# Tuning a nanobody against a DUF4936 family protein

The starting design is a 125-residue nanobody that sits against a helix and the neighbouring loops and strands of its target, a DUF4936 family protein from Polynucleobacter. Every structure here, and every rise, fall or tie in binding, is calculated rather than measured.

Target sequence: MTLYVYFKFFVSDHPMIAGSIREMQEQLLLEYPSLNCDLLKRPHADEEGRETWMEVYRGVASEPSQFIERLKELAFKNDLPQPRRNEIFISID

Starting nanobody: QVQLVESGGGVVQTGDSLMLSCTVSGHTFSNSDVGWFRQTPRKQREFVAAILKGGGSPIYGNSVKGRFTVSRDNAKNMVYLRMNSLKPEDTAVYFCAVLNDDDDDDDDDDQKAYWGQGTQVTVSS

Predicted starting complex, target first:
């Protein structure tokens, strides 16, 4: 199962965000050893100057609610931009 | 329409306690994450405390852990923030927020968060 999390923000408001997300993802990997993480962004900001970034979490167990609650907790504690939008996809095979 | 109204702000001294309240109307409060954020004129909005819709222990920002307590009353659609051992660094406008409520995932450009107008807390030395 794969969880996609994205948000829009002004980079100037969060100058250390890449490091904060990487640290959060490293913590999640210690707690969920089978997890695979990515961090992506749209190539261009929107007309207001906001960037869109996307976190990708692969290998989330069939019980995703516990992982999602833990991710929310860590996102708050790392002062990540709010709100965050979640989308869940499963493999066809 | 969702409306959030904060109250209980004011001017206090270092070491004092204060309780903020937030009334939420216009949406199903119990199905939402709720939280408190604060902002000074020179910084972006900082996370203070939150309670997730699924229950569990409240979440606190590192700067307020052990001093602040967040609670919610689903029957009254209220969120509270008790602030103890206040410091000048806690001076800010405090906002309550309803996050990740039952929004529609069909609109990729909409990020659904509802914010109150804010209440000023000033802690003098």
């Amino acid at each position: 199962m794969t969880l996609y999390v994205y948000f829009k923000f002004f980079v100037s408001d969060h100058p250390m965000i890449a490091g904060s997300i990487r640290e959060m993802q490293e913590q999640l990997l210690l707690e969920y050893p089978s997890l695979n993480c990515d961090l992506l962004k749209r190539p261009h900001a929107d007309e207001e100057g906001r960037e869109t970034w996307m976190e990708v979490y692969r290998g989330v167990a069939s019980e995703p609610s516990q992982f999602i609650e833990r991710l929310k907790e860590l996102a708050f504690k790392n002062d990540l931009p709010q709100p965050r939008r979640n989308e869940i996809f499963i493999s066809i095979d | 329409q969702v409306q959030l109204v904060e109250s209980g702000g004011g001017v206090v001294q270092t070491g004092d306690s204060l309780m903020l309240s937030c009334t939420v109307s216009g949406h199903t409060f119990s199905n939402s994450d709720v939280g408190w954020f604060r902002q000074t004129p020179r910084k972006q909005r900082e996370f203070v405390a939150a309670i997730l819709k699924g229950g569990g222990s409240p979440i606190y920002g590192n700067s307020v852990k052990g001093r602040f307590t967040v609670s919610r009353d689903n029957a009254k659609n209220m969120v509270y923030l008790r602030m103890n051992s206040l410091k000048p660094e806690d001076t800010a406008v405090y906002f309550c927020a309803v996050l990740n409520d039952d929004d529609d995932d069909d609109d990729d450009d909409d990020q659904k968060a509802y914010w109150g107008q804010g209440t000023q807390v000033t802690v003098s030395s």

Residues are numbered sequentially along each chain, not by an antibody scheme. The nanobody's F37, F47, A50, I59 and L99 gather around F76 on the target helix, while its D33 and L52 meet target K72. Its aspartate-rich CDR3 reaches target K8, P83 and R85.

All changes are to the nanobody, and the partners they touch belong to the target. Each variant is built on and compared with the reference, the best design so far.

## 1. L52S, I59V and D105N

In CDR2, L52 rests on target E69 and K72, and I59 on E73, F76 and K77. The backbone of D105 in CDR3 hydrogen-bonds to R85. What follows from shrinking the first two and neutralizing the third?

Computed binding drops sharply, and no reliable pose emerges. Lost nonpolar surface against the helix is a plausible cause, though the three changes cannot be separated.

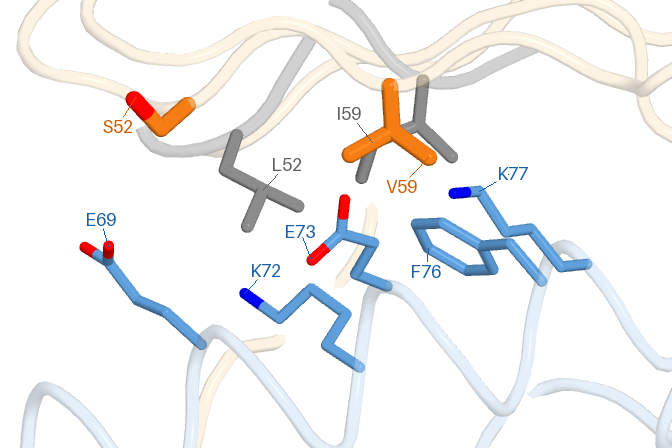
I59V and L52S near target E69, K72, E73, F76 and K77, with old side chains gray, new ones orange and target residues blue. Each close-up shows one of several predicted models, with close polar atoms joined by dashes; only those that persist from model to model count as bonds in the text.

## 2. D33E

D33 in CDR1 forms a salt bridge with target K72. How does the same charge fare on a longer side chain?

It is predicted to weaken binding greatly, leaving the nanobody's placement uncertain. Since the charge is preserved, this site probably depends on aspartate's short reach.

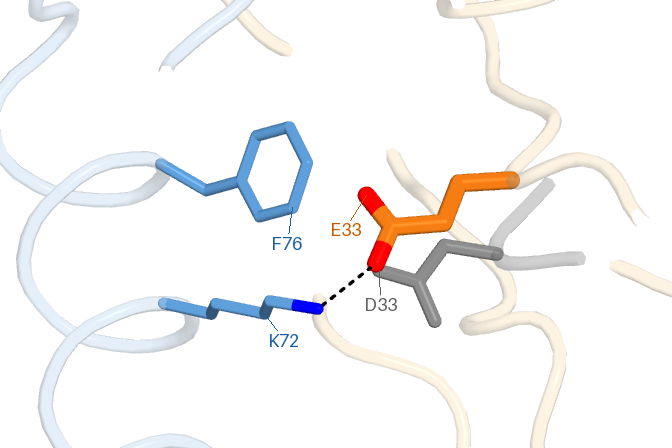
D33E beside target K72 and F76.

## 3. D33Q and D105E

D33 pairs with target K72, and D105 meets R85 through its backbone. What happens with a neutral amide at 33 and a longer acid at 105?

The variant comes out far behind in the prediction, with no dependable pose. Glutamine gives up both the charge and the length of D33, a likely cost, although D105E may contribute.

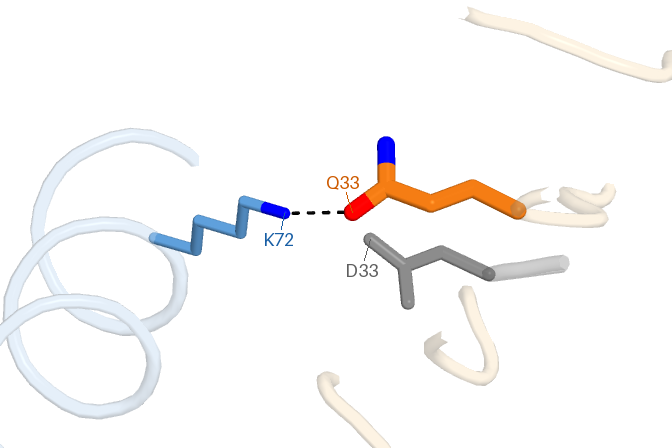
D33Q beside target K72.

## 4. I59P, D104P and D106S

I59 lies across target E73, F76 and K77, whereas D104 and D106 only graze R85. What do two prolines and a serine do here?

Computed binding falls steeply, and the complex has no settled arrangement. Proline restricts the backbone and removes its NH, so either proline could distort its surroundings. The loss of isoleucine's packing may also matter.

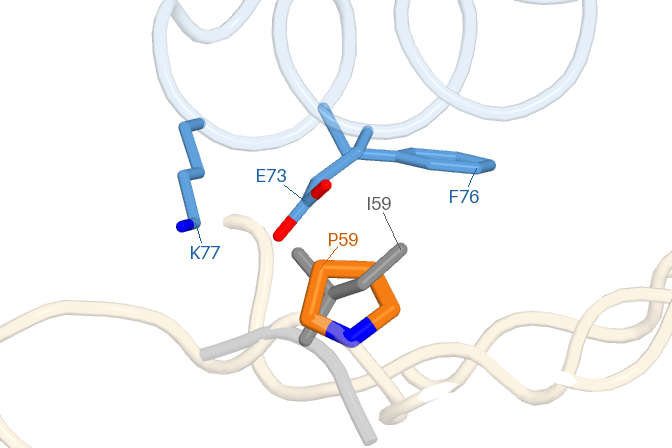
I59P with target E73, F76 and K77.

## 5. K53A, G55S and K112R

K53 and G55 in CDR2 have no lasting target contact, and K112 in CDR3 just brushes P83. How does changing these peripheral residues affect binding?

The variant comes out ahead in the prediction and becomes the reference. S55 hydrogen-bonds to target E69 through both backbone and side chain, while A53 stays unengaged and R112 still only brushes P83. Nanobody D110 gains salt bridges to K8 and R50, though F37 leaves Q82 and I59 leaves K77. The new polar contacts may explain the gain, but no single change can claim it.

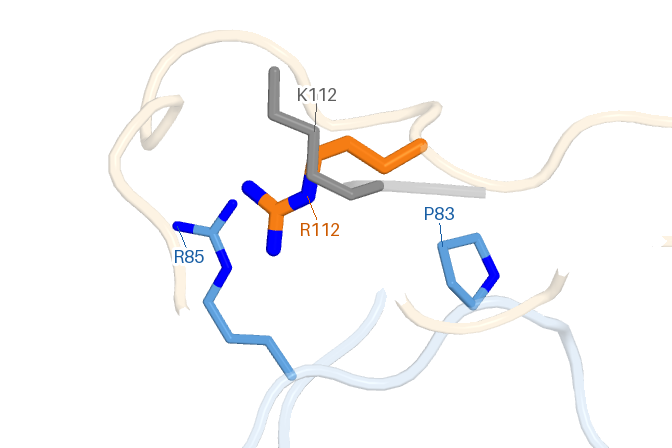
K112R near target P83 and R85.

## 6. L52E, S55A and I59L

L52 touches target E69 and K72, S55 bonds to E69, and I59 rests on E73 and F76. What comes of altering all three?

Predicted binding is much weaker, and no trustworthy pose remains. Glutamate could repel E69, alanine lacks serine's hydroxyl, and leucine branches differently from isoleucine. Any of these might disturb the fit.

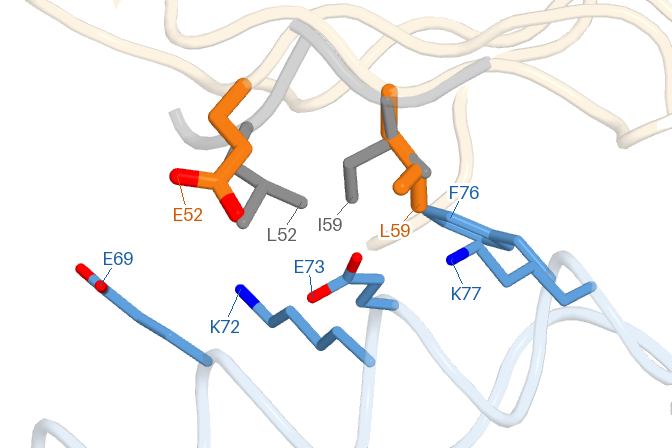
I59L and L52E with target E69, K72, E73, F76 and K77.

## 7. D104N and A113Y

D104 skims target R85, and A113 sits against P83. What is the effect of an amide at 104 and an aromatic ring at 113?

Computed binding goes down. Y113 still contacts P83, N104 has no steady partner, and nanobody D110 loses its salt bridge to R50. The added bulk or the lost charge may shift CDR3.

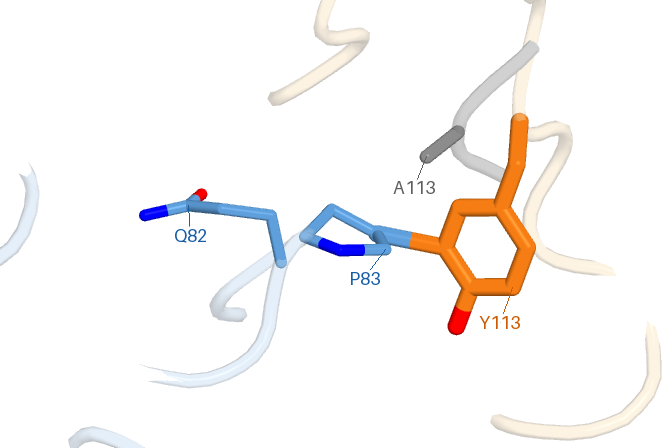
A113Y beside target Q82 and P83.

## 8. L52N

L52 lies against target E69 and K72. How does a polar side chain of similar size compare?

The change is predicted to weaken binding. N52 hydrogen-bonds to K72 but gives up the packing. Lysine and glutamate have hydrocarbon stems beneath their charged tips, and covering those stems seems more valuable here than the new bond.

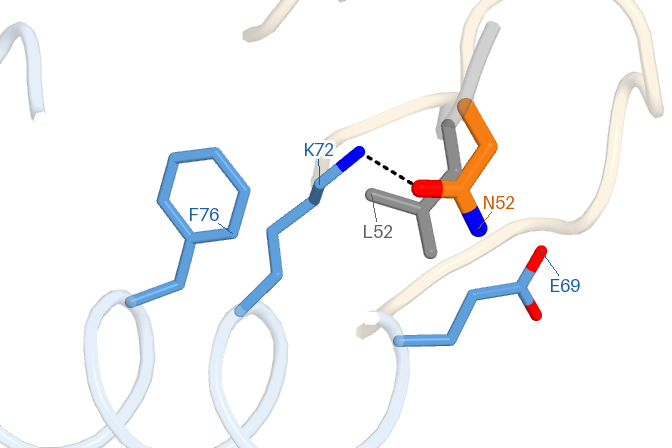
L52N with target E69, K72 and F76.

## 9. Q111F and A113G

In the current reference, Q111 has no persistent partner and A113 rests on target P83. What if 111 becomes aromatic and 113 loses its side chain?

Computed binding goes up, and this variant is the new reference. F111 takes over the packing on P83, which G113 hardly reaches. Aromatic rings stack well on proline, and glycine may make room, though neither change is tested alone. Nanobody Q44 also packs against D13. The gain comes despite D110 losing K8 and nearing the like-charged E48, and nanobody K65 approaching K77.

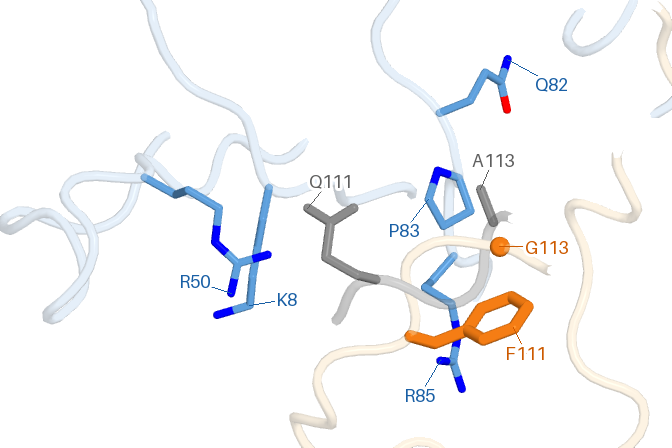
Q111F and A113G with target K8, R50, Q82, P83 and R85.

## 10. L99V, D106S and D110Q

L99 contacts target F76 and Q82, D106 has no regular partner, and D110 pairs with R50 close to E48. What does a shorter side chain at 99 do alongside two fewer negative charges?

This combination comes out behind in the prediction. V99 keeps both partners, S106 grazes R85, and Q110 disengages. Nanobody F111 adds contacts with Y6, K8 and R85, which apparently do not make up for the lost salt bridge or the smaller side chain at 99.

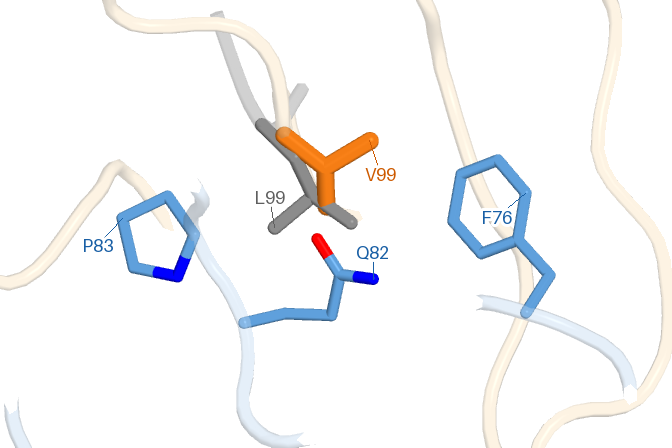
L99V with target F76, Q82 and P83.

## 11. L52G and I59G

L52 now leans on target E69, and I59 on E73, F76 and K77. What happens without either side chain?

Computed binding plunges, and the nanobody cannot be placed with confidence. Two glycines probably strip away much of the surface covering the helix and loosen CDR2.

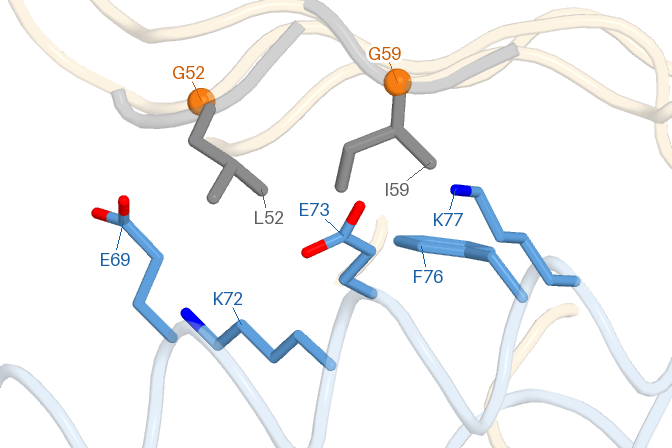
I59G and L52G, laid onto the earlier design's pose, with target E69, K72, E73, F76 and K77.

## 12. D33R, S57D and D110E

D33 pairs with target K72, S57 lightly touches E69, and D110 bridges to R50 near E48. How does this rearrangement of charges fare?

It lands far behind in the prediction, without a credible pose. R33 would face the positive K72, and D57 would approach the negative E69. Repulsion is a reasonable guess, but the longer E110 could also play a part.

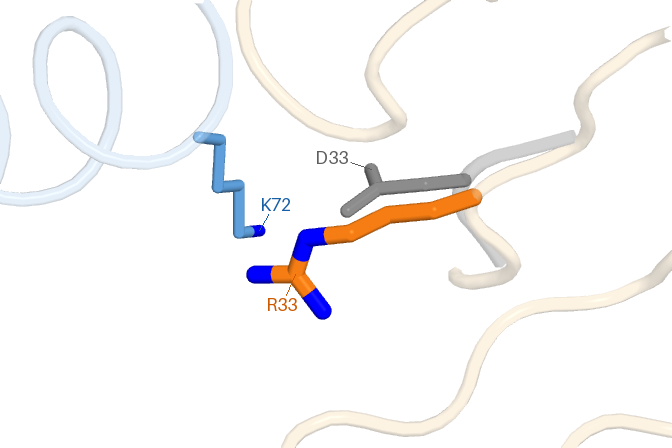
D33R, laid onto the earlier design's pose, beside target K72.

## 13. L52Y and D108E

L52 rests on target E69, while D108 in CDR3 makes no consistent contact. What do larger side chains bring?

They are predicted to weaken binding substantially. Y52 packs against E69 and K72, and the E108 backbone bonds to R85. Nanobody F37 gains Q82 and F111 gains Y6 and R85, but the S55 side chain loses its bond to E69. Tyrosine may crowd CDR2, though the contacts do not explain so large a drop.

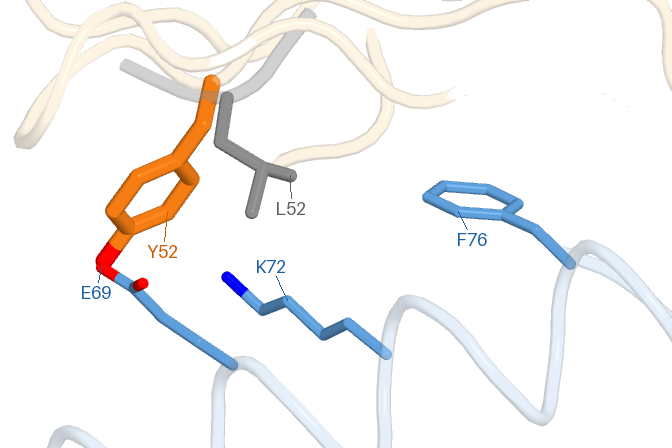
L52Y with target E69, K72 and F76.

## 14. D109G

D109 forms a salt bridge with target R85 in this reference. What does removing its side chain do?

Computed binding stays about level, and the reference is kept. G109 only skims K8 and R85, and nanobody Q44 loses its packing on D13. The salt bridge seems to add little, perhaps because other aspartates lie nearby.

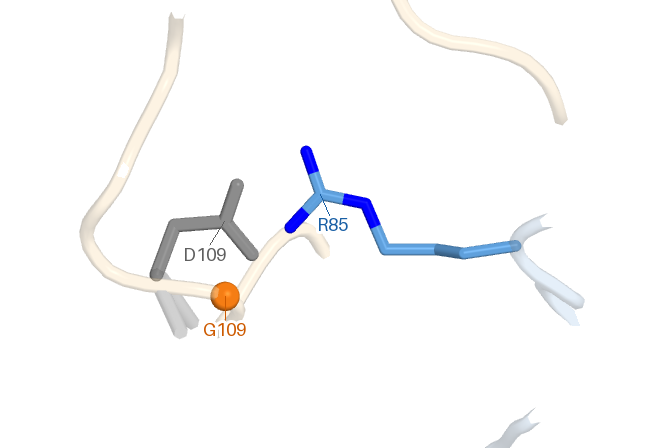
D109G beside target R85.

## 15. R112Y

R112 now forms a salt bridge with target E48, close to the like-charged R50. How does a neutral aromatic residue compare?

Computed binding goes down. Y112 packs against R50 and hydrogen-bonds to it, and nanobody D110 no longer sits near E48. These apparent benefits do not suffice, suggesting that the positive charge facing E48 is worth more.

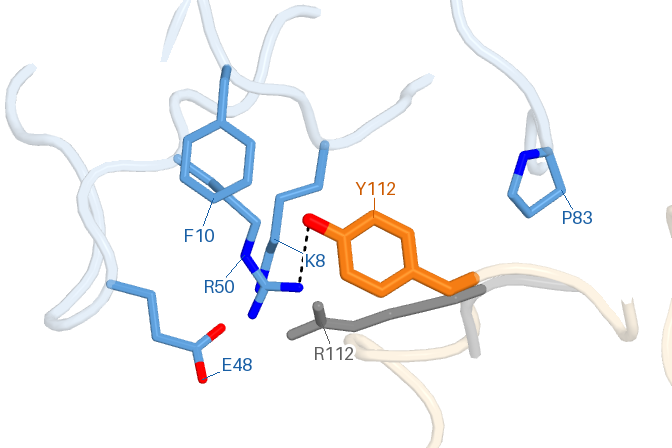
R112Y with target K8, F10, E48, R50 and P83.

## 16. L99R and D110L

L99 lies on target F76 and Q82, and D110 pairs with R50 beside E48. What if the nonpolar position becomes charged and the charged one nonpolar?

Predicted binding falls a long way, with no clear pose. Burying arginine beside F76 is probably costly, and leucine cannot form a salt bridge with R50. Their separate shares are unknown.

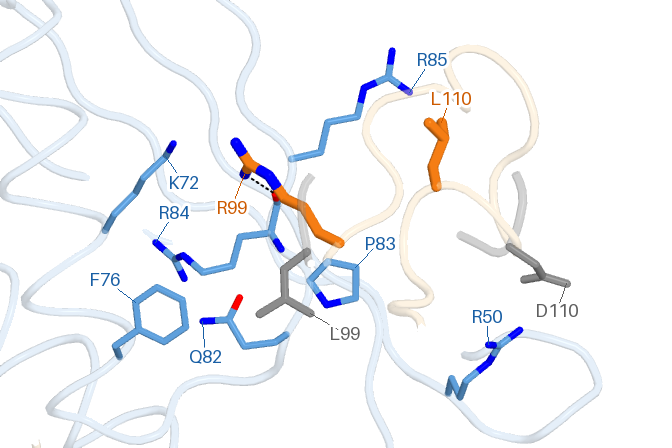
L99R and D110L with target R50, K72, F76, Q82, P83, R84 and R85.

## 17. L52N

L52 packs against target E69 in a reference that now carries F111 and G113. How does asparagine do in this setting?

It again comes out behind in the prediction. N52 bonds to both E69 and K72, but the S55 side chain loses E69. Nanobody F37 adds Q82, and F111 adds Y6 and F7. Once more, hydrogen bonds at 52 appear a poor substitute for leucine's fit.

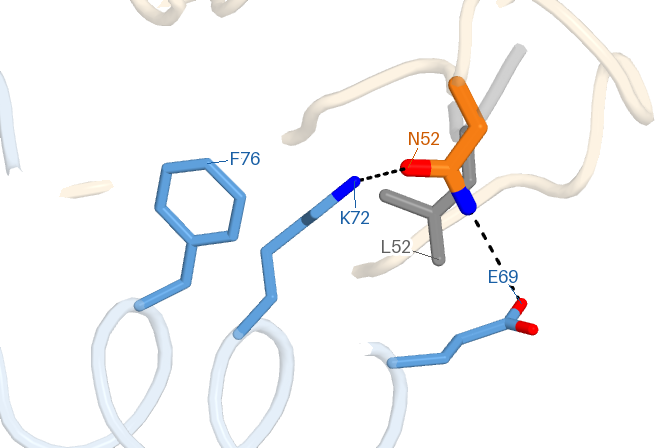
L52N beside target E69, K72 and F76.

## 18. F29I

F29 in CDR1 has no stable contact with the target. What does a smaller, branched side chain do there?

The change is predicted to strengthen binding, and the variant becomes the reference. I29 also stays clear of the target, while Q82 trades its contact with nanobody L99 for one with F37. The contacts offer no clear explanation, though an indirect effect on CDR1's shape is possible.

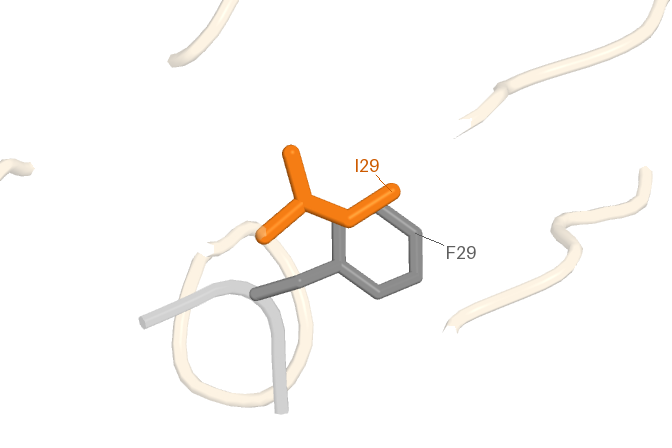
F29I, with no target residue close enough to be drawn.

## 19. L52V and L99M

L52 packs against target E69 and K72, and L99 against F76. How do other nonpolar residues serve at these positions?

Computed binding goes down. V52 scarcely reaches its partners, while M99 contacts F76 and Q82. The S55 backbone loses its bond to E69, although nanobody S57 bonds to E69, D108 pairs with R85 and F111 packs on R85. Valine may be too short, but methionine's effect is not isolated.

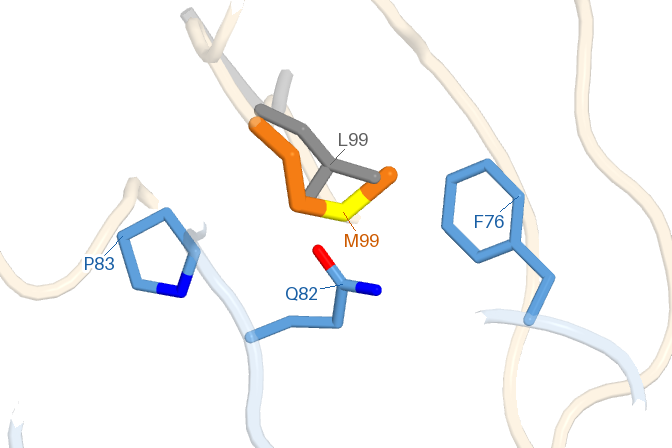
L99M with target F76, Q82 and P83.

## What this target wants

The best design is variant 18, which carries F29I, K53A, G55S, Q111F, K112R and A113G. It comes out far ahead of the start in the prediction, with a confidently modelled interface.

Final nanobody: QVQLVESGGGVVQTGDSLMLSCTVSGHTISNSDVGWFRQTPRKQREFVAAILAGSGSPIYGNSVKGRFTVSRDNAKNMVYLRMNSLKPEDTAVYFCAVLNDDDDDDDDDDFRGYWGQGTQVTVSS

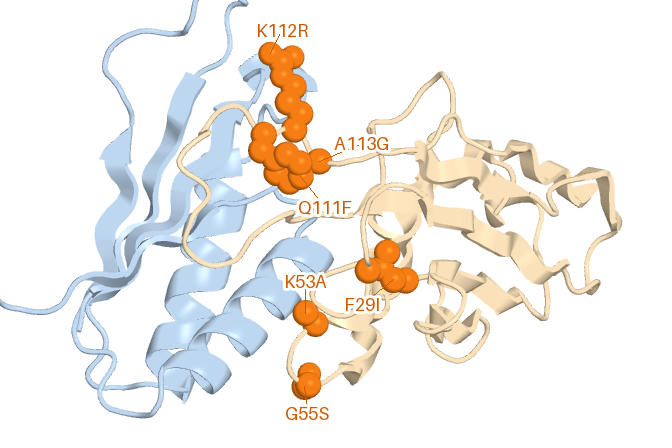
The final complex, with the target pale blue, the nanobody pale orange and side chains that differ from the start as orange spheres.

The predictions favor a nonpolar cradle for target F76, formed by nanobody F37, F47, A50, I59 and L99, although I59 and L99 are only varied alongside other changes and the rest not at all. Along the same helix, they favor a short acid at 33 facing K72, leucine at 52 covering E69 and K72, and serine at 55 bonding to E69.

In CDR3, they favor an aromatic residue at 111 against P83, together with glycine at 113, and arginine at 112 facing E48. Aspartate at 110, facing R50, is probably worth keeping, whereas the side chain at 109 looks dispensable. Away from the interface, isoleucine is preferred to phenylalanine at 29.

The predictions discourage lengthening D33 or removing its charge, making position 52 polar, smaller or bulkier, and placing charge or backbone-altering residues around target F76. Extra contacts alone are a poor guide, since several variants gain them while computed binding falls.